# Designing a minibinder against receptor-mediated endocytosis protein 6

The target is receptor-mediated endocytosis protein 6 from Paenibacillus, possibly a single domain of it.

Target sequence: MMESPPDFFQIQTKSPLVVRDLDILLELQQRCELLVSMTIETDREDVKPLFAPLALGINQRLKALRNVHAAGINTQASISPLLPLTPDFPKRLQRIVDRIYIDSLNIGDGLKGKRSVQLGMPLLFQRNGFSKWYQPDIHLKTNNYFNKYFDEKIIFLSSSREYPLKGKICIIN

Starting binder sequence: DEDDPKVTFTFIQVGKGEAILKAEYSGKELTEEEKEEFSKLFRLVIFLFPFPNIEIEKKTVEVKKSGKGFVPAINIE

Backbone model:
Amino acid sequence: MMESPPDFFQIQTKSPLVVRDLDILLELQQRCELLVSMTIETDREDVKPLFAPLALGINQRLKALRNVHAAGINTQASISPLLPLTPDFPKRLQRIVDRIYIDSLNIGDGLKGKRSVQLGMPLLFQRNGFSKWYQPDIHLKTNNYFNKYFDEKIIFLSSSREYPLKGKICIIN
Amino acid sequence: DEDDPKVTFTFIQVGKGEAILKAEYSGKELTEEEKEEFSKLFRLVIFLFPFPNIEIEKKTVEVKKSGKGFVPAINIE
Repeated sequence: MMESPPDFFQIQTKSPLVVRDLDILLELQQRCELLVSMTIETDREDVKPLFAPLALGINQRLKALRNVHAAGINTQASISPLLPLTPDFPKRLQRIVDRIYIDSLNIGDGLKGKRSVQLGMPLLFQRNGFSKWYQPDIHLKTNNYFNKYFDEKIIFLSSSREYPLKGKICIIN
Repeated sequence: DEDDPKVTFTFIQVGKGEAILKAEYSGKELTEEEKEEFSKLFRLVIFLFPFPNIEIEKKTVEVKKSGKGFVPAINIE
């Protein structure tokens, strides 16, 4: 019987439930390179309910990512969409992520922010005192927070189309 | 019910040899029984969706709560 797993497999999730299945993720990792990516838009408890009320708790997601990382699985924090965050957020991610992905509202929709304007996002940022966070280059400015704690090679911006391991179809030997 | 838990598994082959499985959750917080059912489905998805040389760029499996379980609905694009 022939199986052809990929060379690289990313599990993208917003849910901490992935920690319930670490045993099978470890088995999967023996067959391909595995990345577990958790969406964490912000570290601010005052921001989450304003912009991502349906997202699960920030600490709950961070704890799940820590558990996956501690099990020896490569992890990524996906800051998507980028919301107002603290300069200390990268420090909280040390020793729990191997990679960071940042996606801004202006770049991530492929429409230079037209969709976010249609959803009223600029006014929402303004009304809550976050106007500086809704700017075309915010992902570059935010990258400076992360460069203090992480090698730039593991920080990926949405304007970059390179995930770290685009590769060949893996034929099981 | 609009508040019922729903999990969507979206399999995306980005290129040759690279794949993403998105697992999106919405709805009410899962009970412990529902968490166990989700774990069973998650295990099935990552081991029963083998990654052959398929030229389909995107395949989405939506799993919705139905009674005490989850029922898959598959969308192919």

All structures and binding effects described here were predicted by computation, and none was measured in a laboratory.

## The binder's helix and its flanking loops

The first variant put tyrosine in place of Glu29, a loop residue with no assignable contacts because the starting binder could not be placed reliably on the target. Predicted affinity fell. The placement remained uncertain, so no contact explained the loss, and the starting design stayed the parent, the best design so far.

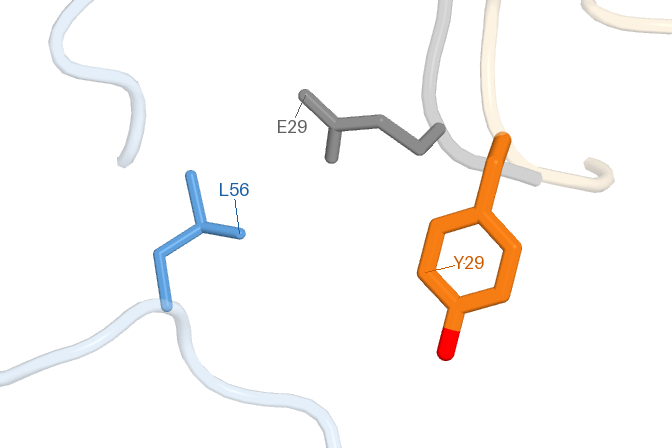
Tyrosine in place of Glu29 near target Leu56, with the old side chain gray, the new one orange and the target blue. Throughout, dashed lines are the polar contacts of just the one model drawn; the text goes by what most predictions agree on, which may be fewer bonds.

Arginine was next tried in place of Phe47, in the helix of the still unplaced binder. Predicted affinity rose, and this variant became the parent. The binder now had a credible position, with Arg47 lying against target Ile24 and forming a salt bridge with target Glu27. Arginine probably suited this spot because its stem can cover a hydrophobic neighbor while its tip pairs with an acid.

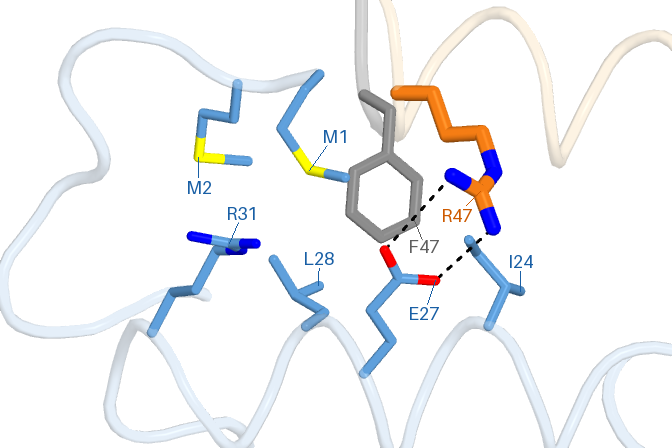
Arginine in place of Phe47, with target Ile24, Glu27, Leu28 and Arg31.

One turn earlier, isoleucine went in place of Arg43, which had formed salt bridges with the target's Asp21 and Asp23, hydrogen-bonded to its Arg20 backbone, and leaned on Asp21 and Ile24. The substitution lowered predicted affinity. The binder again lacked a dependable position, suggesting that these polar links, which isoleucine cannot make, helped anchor it.

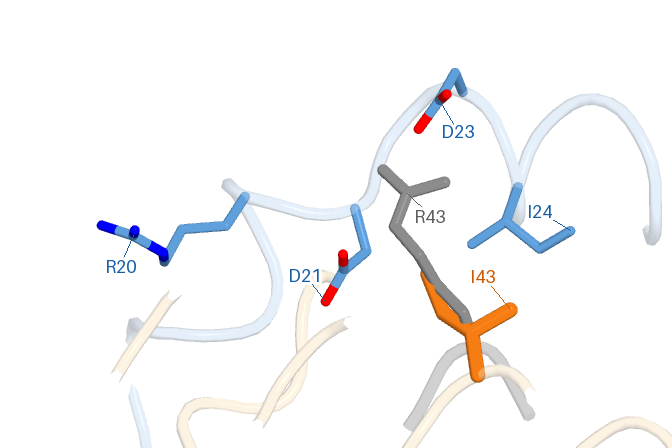
Isoleucine in place of Arg43, overlaid on the parent's pose, with target Arg20, Asp21, Asp23 and Ile24.

Valine was then placed at Pro50, a helix residue with no consistent target contact. Predicted affinity rose sharply, making this the new parent. Val50 nestled against target Phe9 and Leu28. Binder Phe51 exchanged contacts with target Pro5 and Pro6 for Glu27 and Arg31, binder Ile20 reached target Gln12, and binder Tyr25 left target Leu56. Valine likely filled a hydrophobic gap, and restoring the backbone hydrogen bond donor that proline lacks may have steadied the helix.

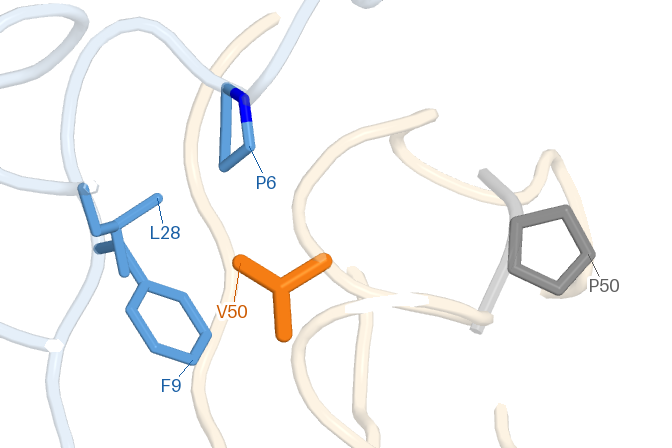
Valine in place of Pro50, with the old binder overlaid on the new pose beside target Pro6, Phe9 and Leu28.

In the following loop, leucine took the place of Pro52, which only grazed target Ser4. Predicted affinity was essentially unchanged, and the parent was kept. Leu52 merely brushed target Met2, while binder Asn53 shifted from target Pro5 and Pro6 to Ser4, apparently an even trade.

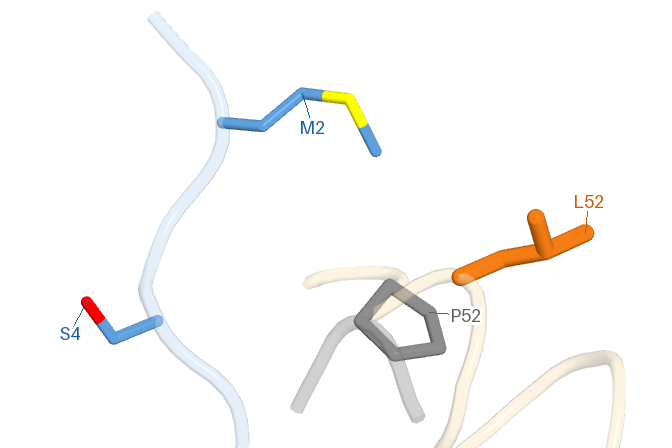
Leucine in place of Pro52, with target Met2 and Ser4.

Back in the helix, glycine was tested in place of Ser39, a hydrogen bond partner of target Asp21. A fall in predicted affinity followed. Gly39 hardly reached the aspartate, so the missing hydroxyl was a plausible cause, along with glycine's tendency to loosen helices.

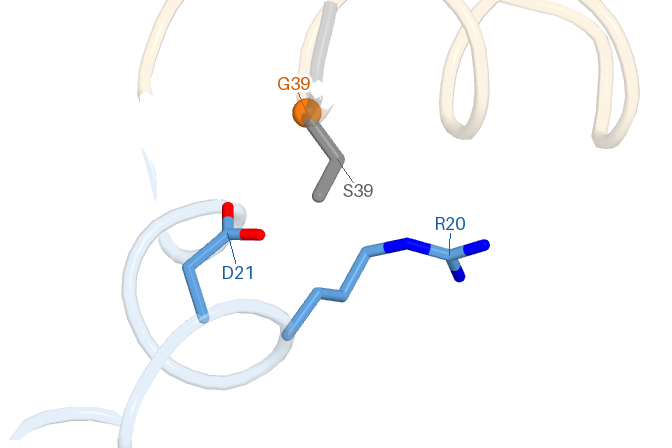
Glycine in place of Ser39, with target Arg20 and Asp21.

Histidine was introduced in place of Phe51, whose ring rested on the target's Ile24, Glu27, Leu28 and Arg31. Predicted affinity fell steeply. His51 held no lasting contact, and although binder Phe42 gained target Val18, binder Ile20 and Asn53 lost their packing. A smaller, more polar ring seemed a poor match for the target's isoleucine and leucine.

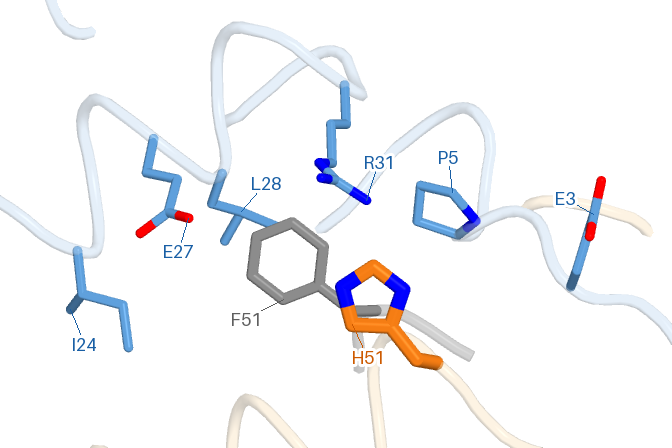
Histidine in place of Phe51, with target Ile24, Glu27, Leu28 and Arg31.

The next variant carried arginine in place of Leu30, a loop residue that just skimmed target Leu17. Its predicted affinity was lower than the parent's. Arg30 found no regular partner, and binder Ile20 slipped off target Gln12. With so little direct contact involved, the cause was unclear.

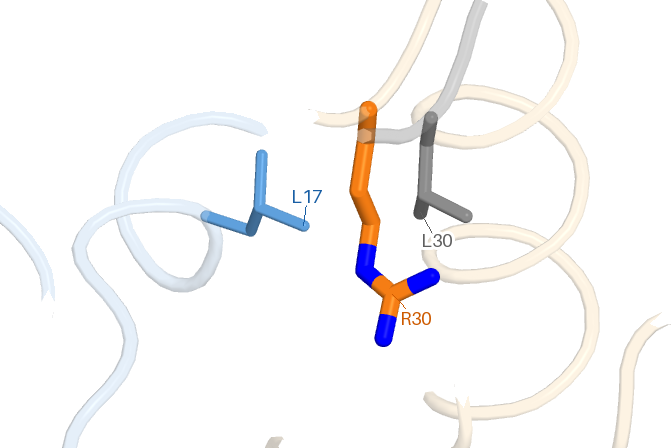
Arginine in place of Leu30, with target Leu17.

Phenylalanine was then restored in place of Arg47, the partner of target Ile24 and Glu27, this time with Val50 present. Predicted affinity fell. Phe47 did not engage the target consistently, binder Phe51 lost target Glu27, and binder Asn53 lost target Pro5 and Pro6. Arginine's charge and reach evidently still mattered in the improved helix.

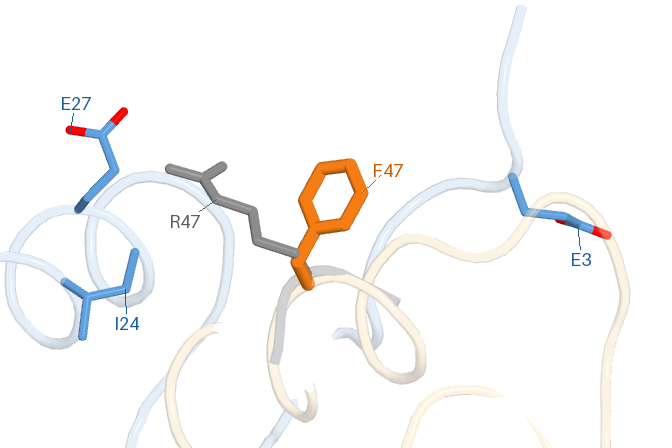
Phenylalanine in place of Arg47, with target Glu3, Ile24 and Glu27.

Arginine was also tried in place of Phe51, the ring spanning target Ile24, Glu27, Leu28 and Arg31. The result was a large fall in predicted affinity. Arg51 made no stable contact, even with Glu27 nearby. Binder Ile20 and Asn53 again lost their packing, while binder Phe42 picked up target Val18 and Pro52 picked up target Glu3. As with histidine, the likely cost was losing a broad hydrophobic face.

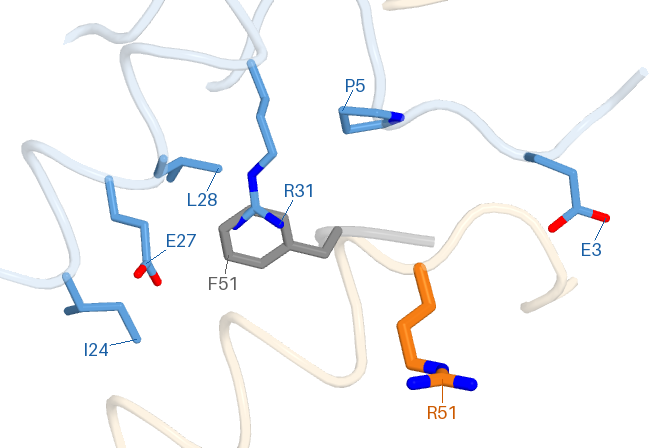
Arginine in place of Phe51, with target Ile24, Glu27, Leu28 and Arg31.

Glycine went in place of Phe42, which had pressed against target Asp21 and Leu25 from the middle of the helix. Predicted affinity dropped heavily, and no trustworthy binding position remained. Removing the ring probably left a cavity at the interface and made the helix more flexible.

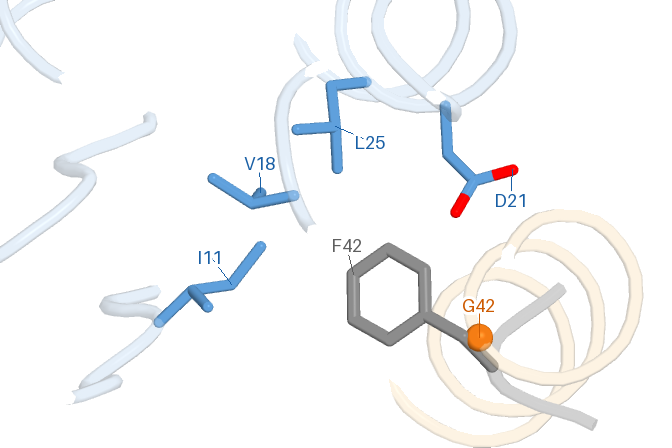
Glycine in place of Phe42, overlaid on the parent's pose, with target Ile11, Val18, Asp21 and Leu25.

## The paired strands and the neighboring helix face

In the binder's second strand, alanine was put in place of Leu21, which packed against target Phe9 and shared backbone hydrogen bonds with target Gln10 and Gln12. Predicted affinity fell a long way, and the binder could no longer be placed with confidence. Alanine can make the same backbone bonds, so the strand pairing probably depended on the packing that leucine supplied.

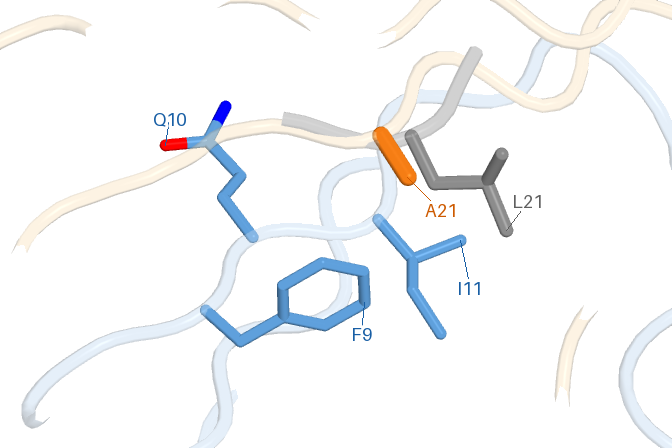
Alanine in place of Leu21, with target Phe9, Gln10 and Ile11.

On the helix, valine took the place of Arg47, with its packing on target Ile24 and salt bridge to target Glu27. This lowered predicted affinity. Val47 scarcely met Ile24, and binder Ile20 lost target Gln12. Neither a small nor a large hydrophobic residue had matched arginine, which pointed to the value of the salt bridge.

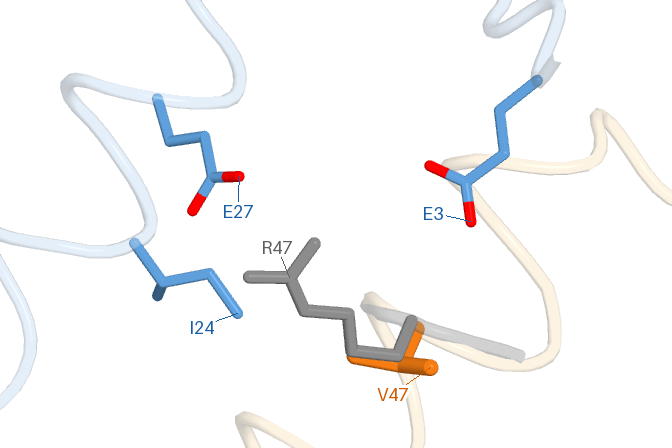
Valine in place of Arg47, with target Glu3, Ile24 and Glu27.

Beyond the helix, aspartate was tried in place of Glu55, a loop residue without a persistent target contact. Predicted affinity rose, and the variant became the parent. Asp55 likewise stayed clear of the target, so the contacts did not explain the gain.

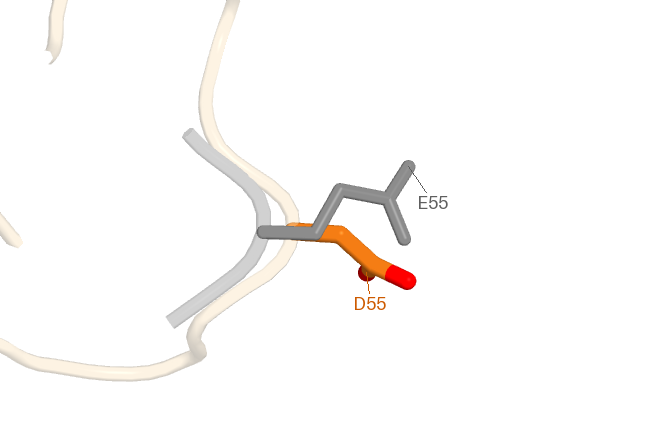
Aspartate in place of Glu55, with no target residue close enough to be drawn.

Valine was next put in place of Ala23, a strand residue whose backbone hydrogen-bonded to target Gln12 and Thr13. Predicted affinity held about level, and Ala23 was retained. Val23 kept the bond to Gln12 but not the one to Thr13, and its extra bulk added no packing against the target.

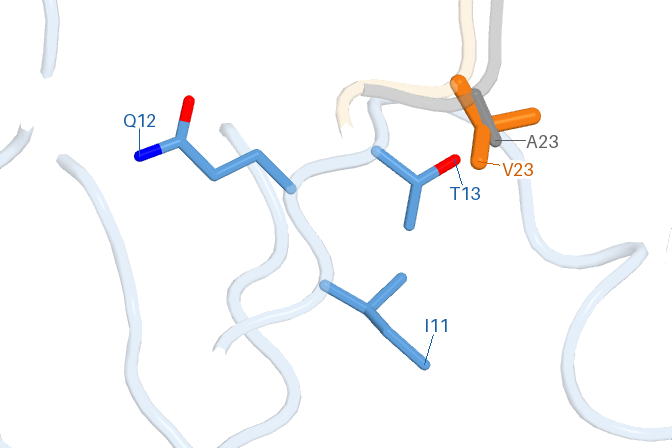
Valine in place of Ala23, with target Ile11, Gln12 and Thr13.

In the loop entering that strand, asparagine replaced Gly17, which shared backbone hydrogen bonds with target Asp7 and Phe8. Predicted affinity fell. Asn17 kept both bonds and added packing on Asp7, but binder Tyr25 lost target Ser15 and Leu17, and binder Arg43 lost its bond to the target's Arg20 backbone. A side chain here may have nudged the binder out of position farther along the interface.

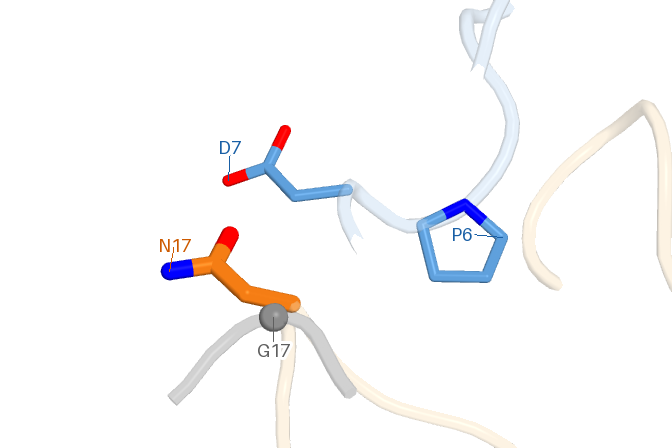
Asparagine in place of Gly17, with target Pro6 and Asp7.

Glutamine was tested in place of Phe51, which in this parent covered target Ile24, Glu27 and Leu28. Predicted affinity fell sharply. Gln51 formed no durable contact, binder Val50 lost target Leu28, Tyr25 lost target Leu17, and Arg43 lost its bond to target Arg20. Binder Phe38 and Phe42 gained target Leu17 and Val18, respectively, without making up the loss. Like histidine and arginine, glutamine was probably too polar for this patch.

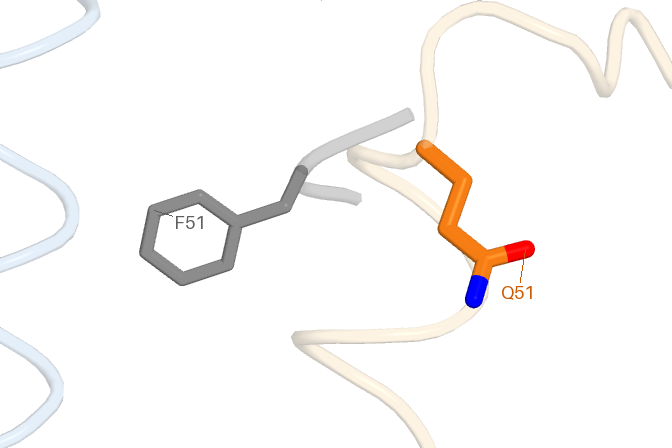
Glutamine in place of Phe51, with the old binder overlaid on the new pose and no target residue close enough to be drawn.

Valine went in place of Ala19, a strand residue that sat against target Pro6 and Phe9 and shared backbone hydrogen bonds with target Phe8 and Gln10. Predicted affinity declined. Val19 preserved all these contacts, but target Phe9 lost binder Phe11 and met binder Ile46 instead. The branched side chain may have crowded a space that alanine already filled.

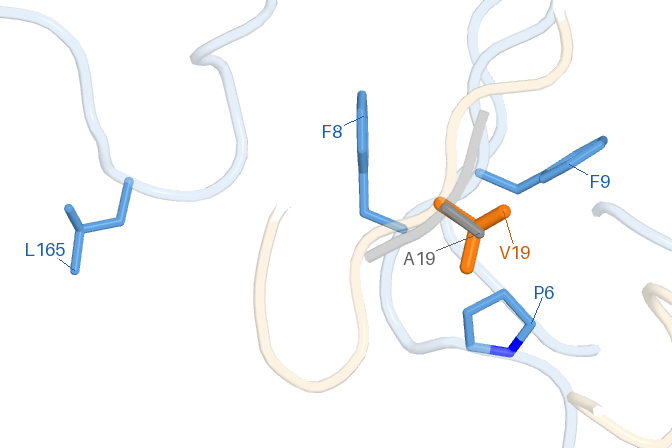
Valine in place of Ala19, with target Pro6, Phe8, Phe9 and Leu165.

## What the target wants from a binder

The best design carried arginine in place of Phe47, valine in place of Pro50 and aspartate in place of Glu55. Its predicted affinity was far above that of the starting design, and its interface was modelled with confidence.

Final binder sequence: DEDDPKVTFTFIQVGKGEAILKAEYSGKELTEEEKEEFSKLFRLVIRLFVFPNIDIEKKTVEVKKSGKGFVPAINIE

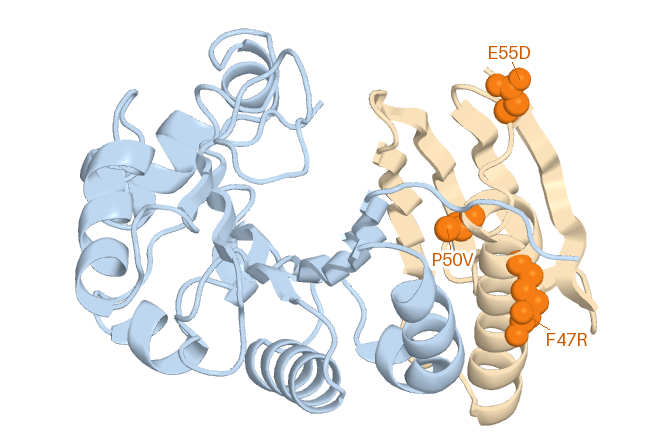
The final complex, with the target pale blue, the binder pale orange and the side chains that differ from the start as orange spheres.

The predictions favored a binder that paired one strand with the target's backbone from Asp7 to Gln12 and laid a helix against the target's own. Along that binder strand and its entry loop, they favored glycine at 17, a small alanine at 19 and a substantial hydrophobic leucine at 21, the latter two meeting target Phe9. Position 23 accepted either alanine or valine.

On the binder's helix, they favored hydrophobic Phe42, Val50 and Phe51 over the surface formed by target Phe9, Ile24, Leu25 and Leu28. The target's acidic Asp21, Asp23 and Glu27 were best met by a hydrogen bond donor at binder position 39 and arginines at 43 and 47. Aspartate at 55 was preferred for reasons the contacts did not reveal.

The predictions argued against polar or charged residues at binder position 51, hydrophobic replacements for either arginine, proline at 50, trimming the side chains at 21, 39 or 42, and adding bulk at 17 or 19.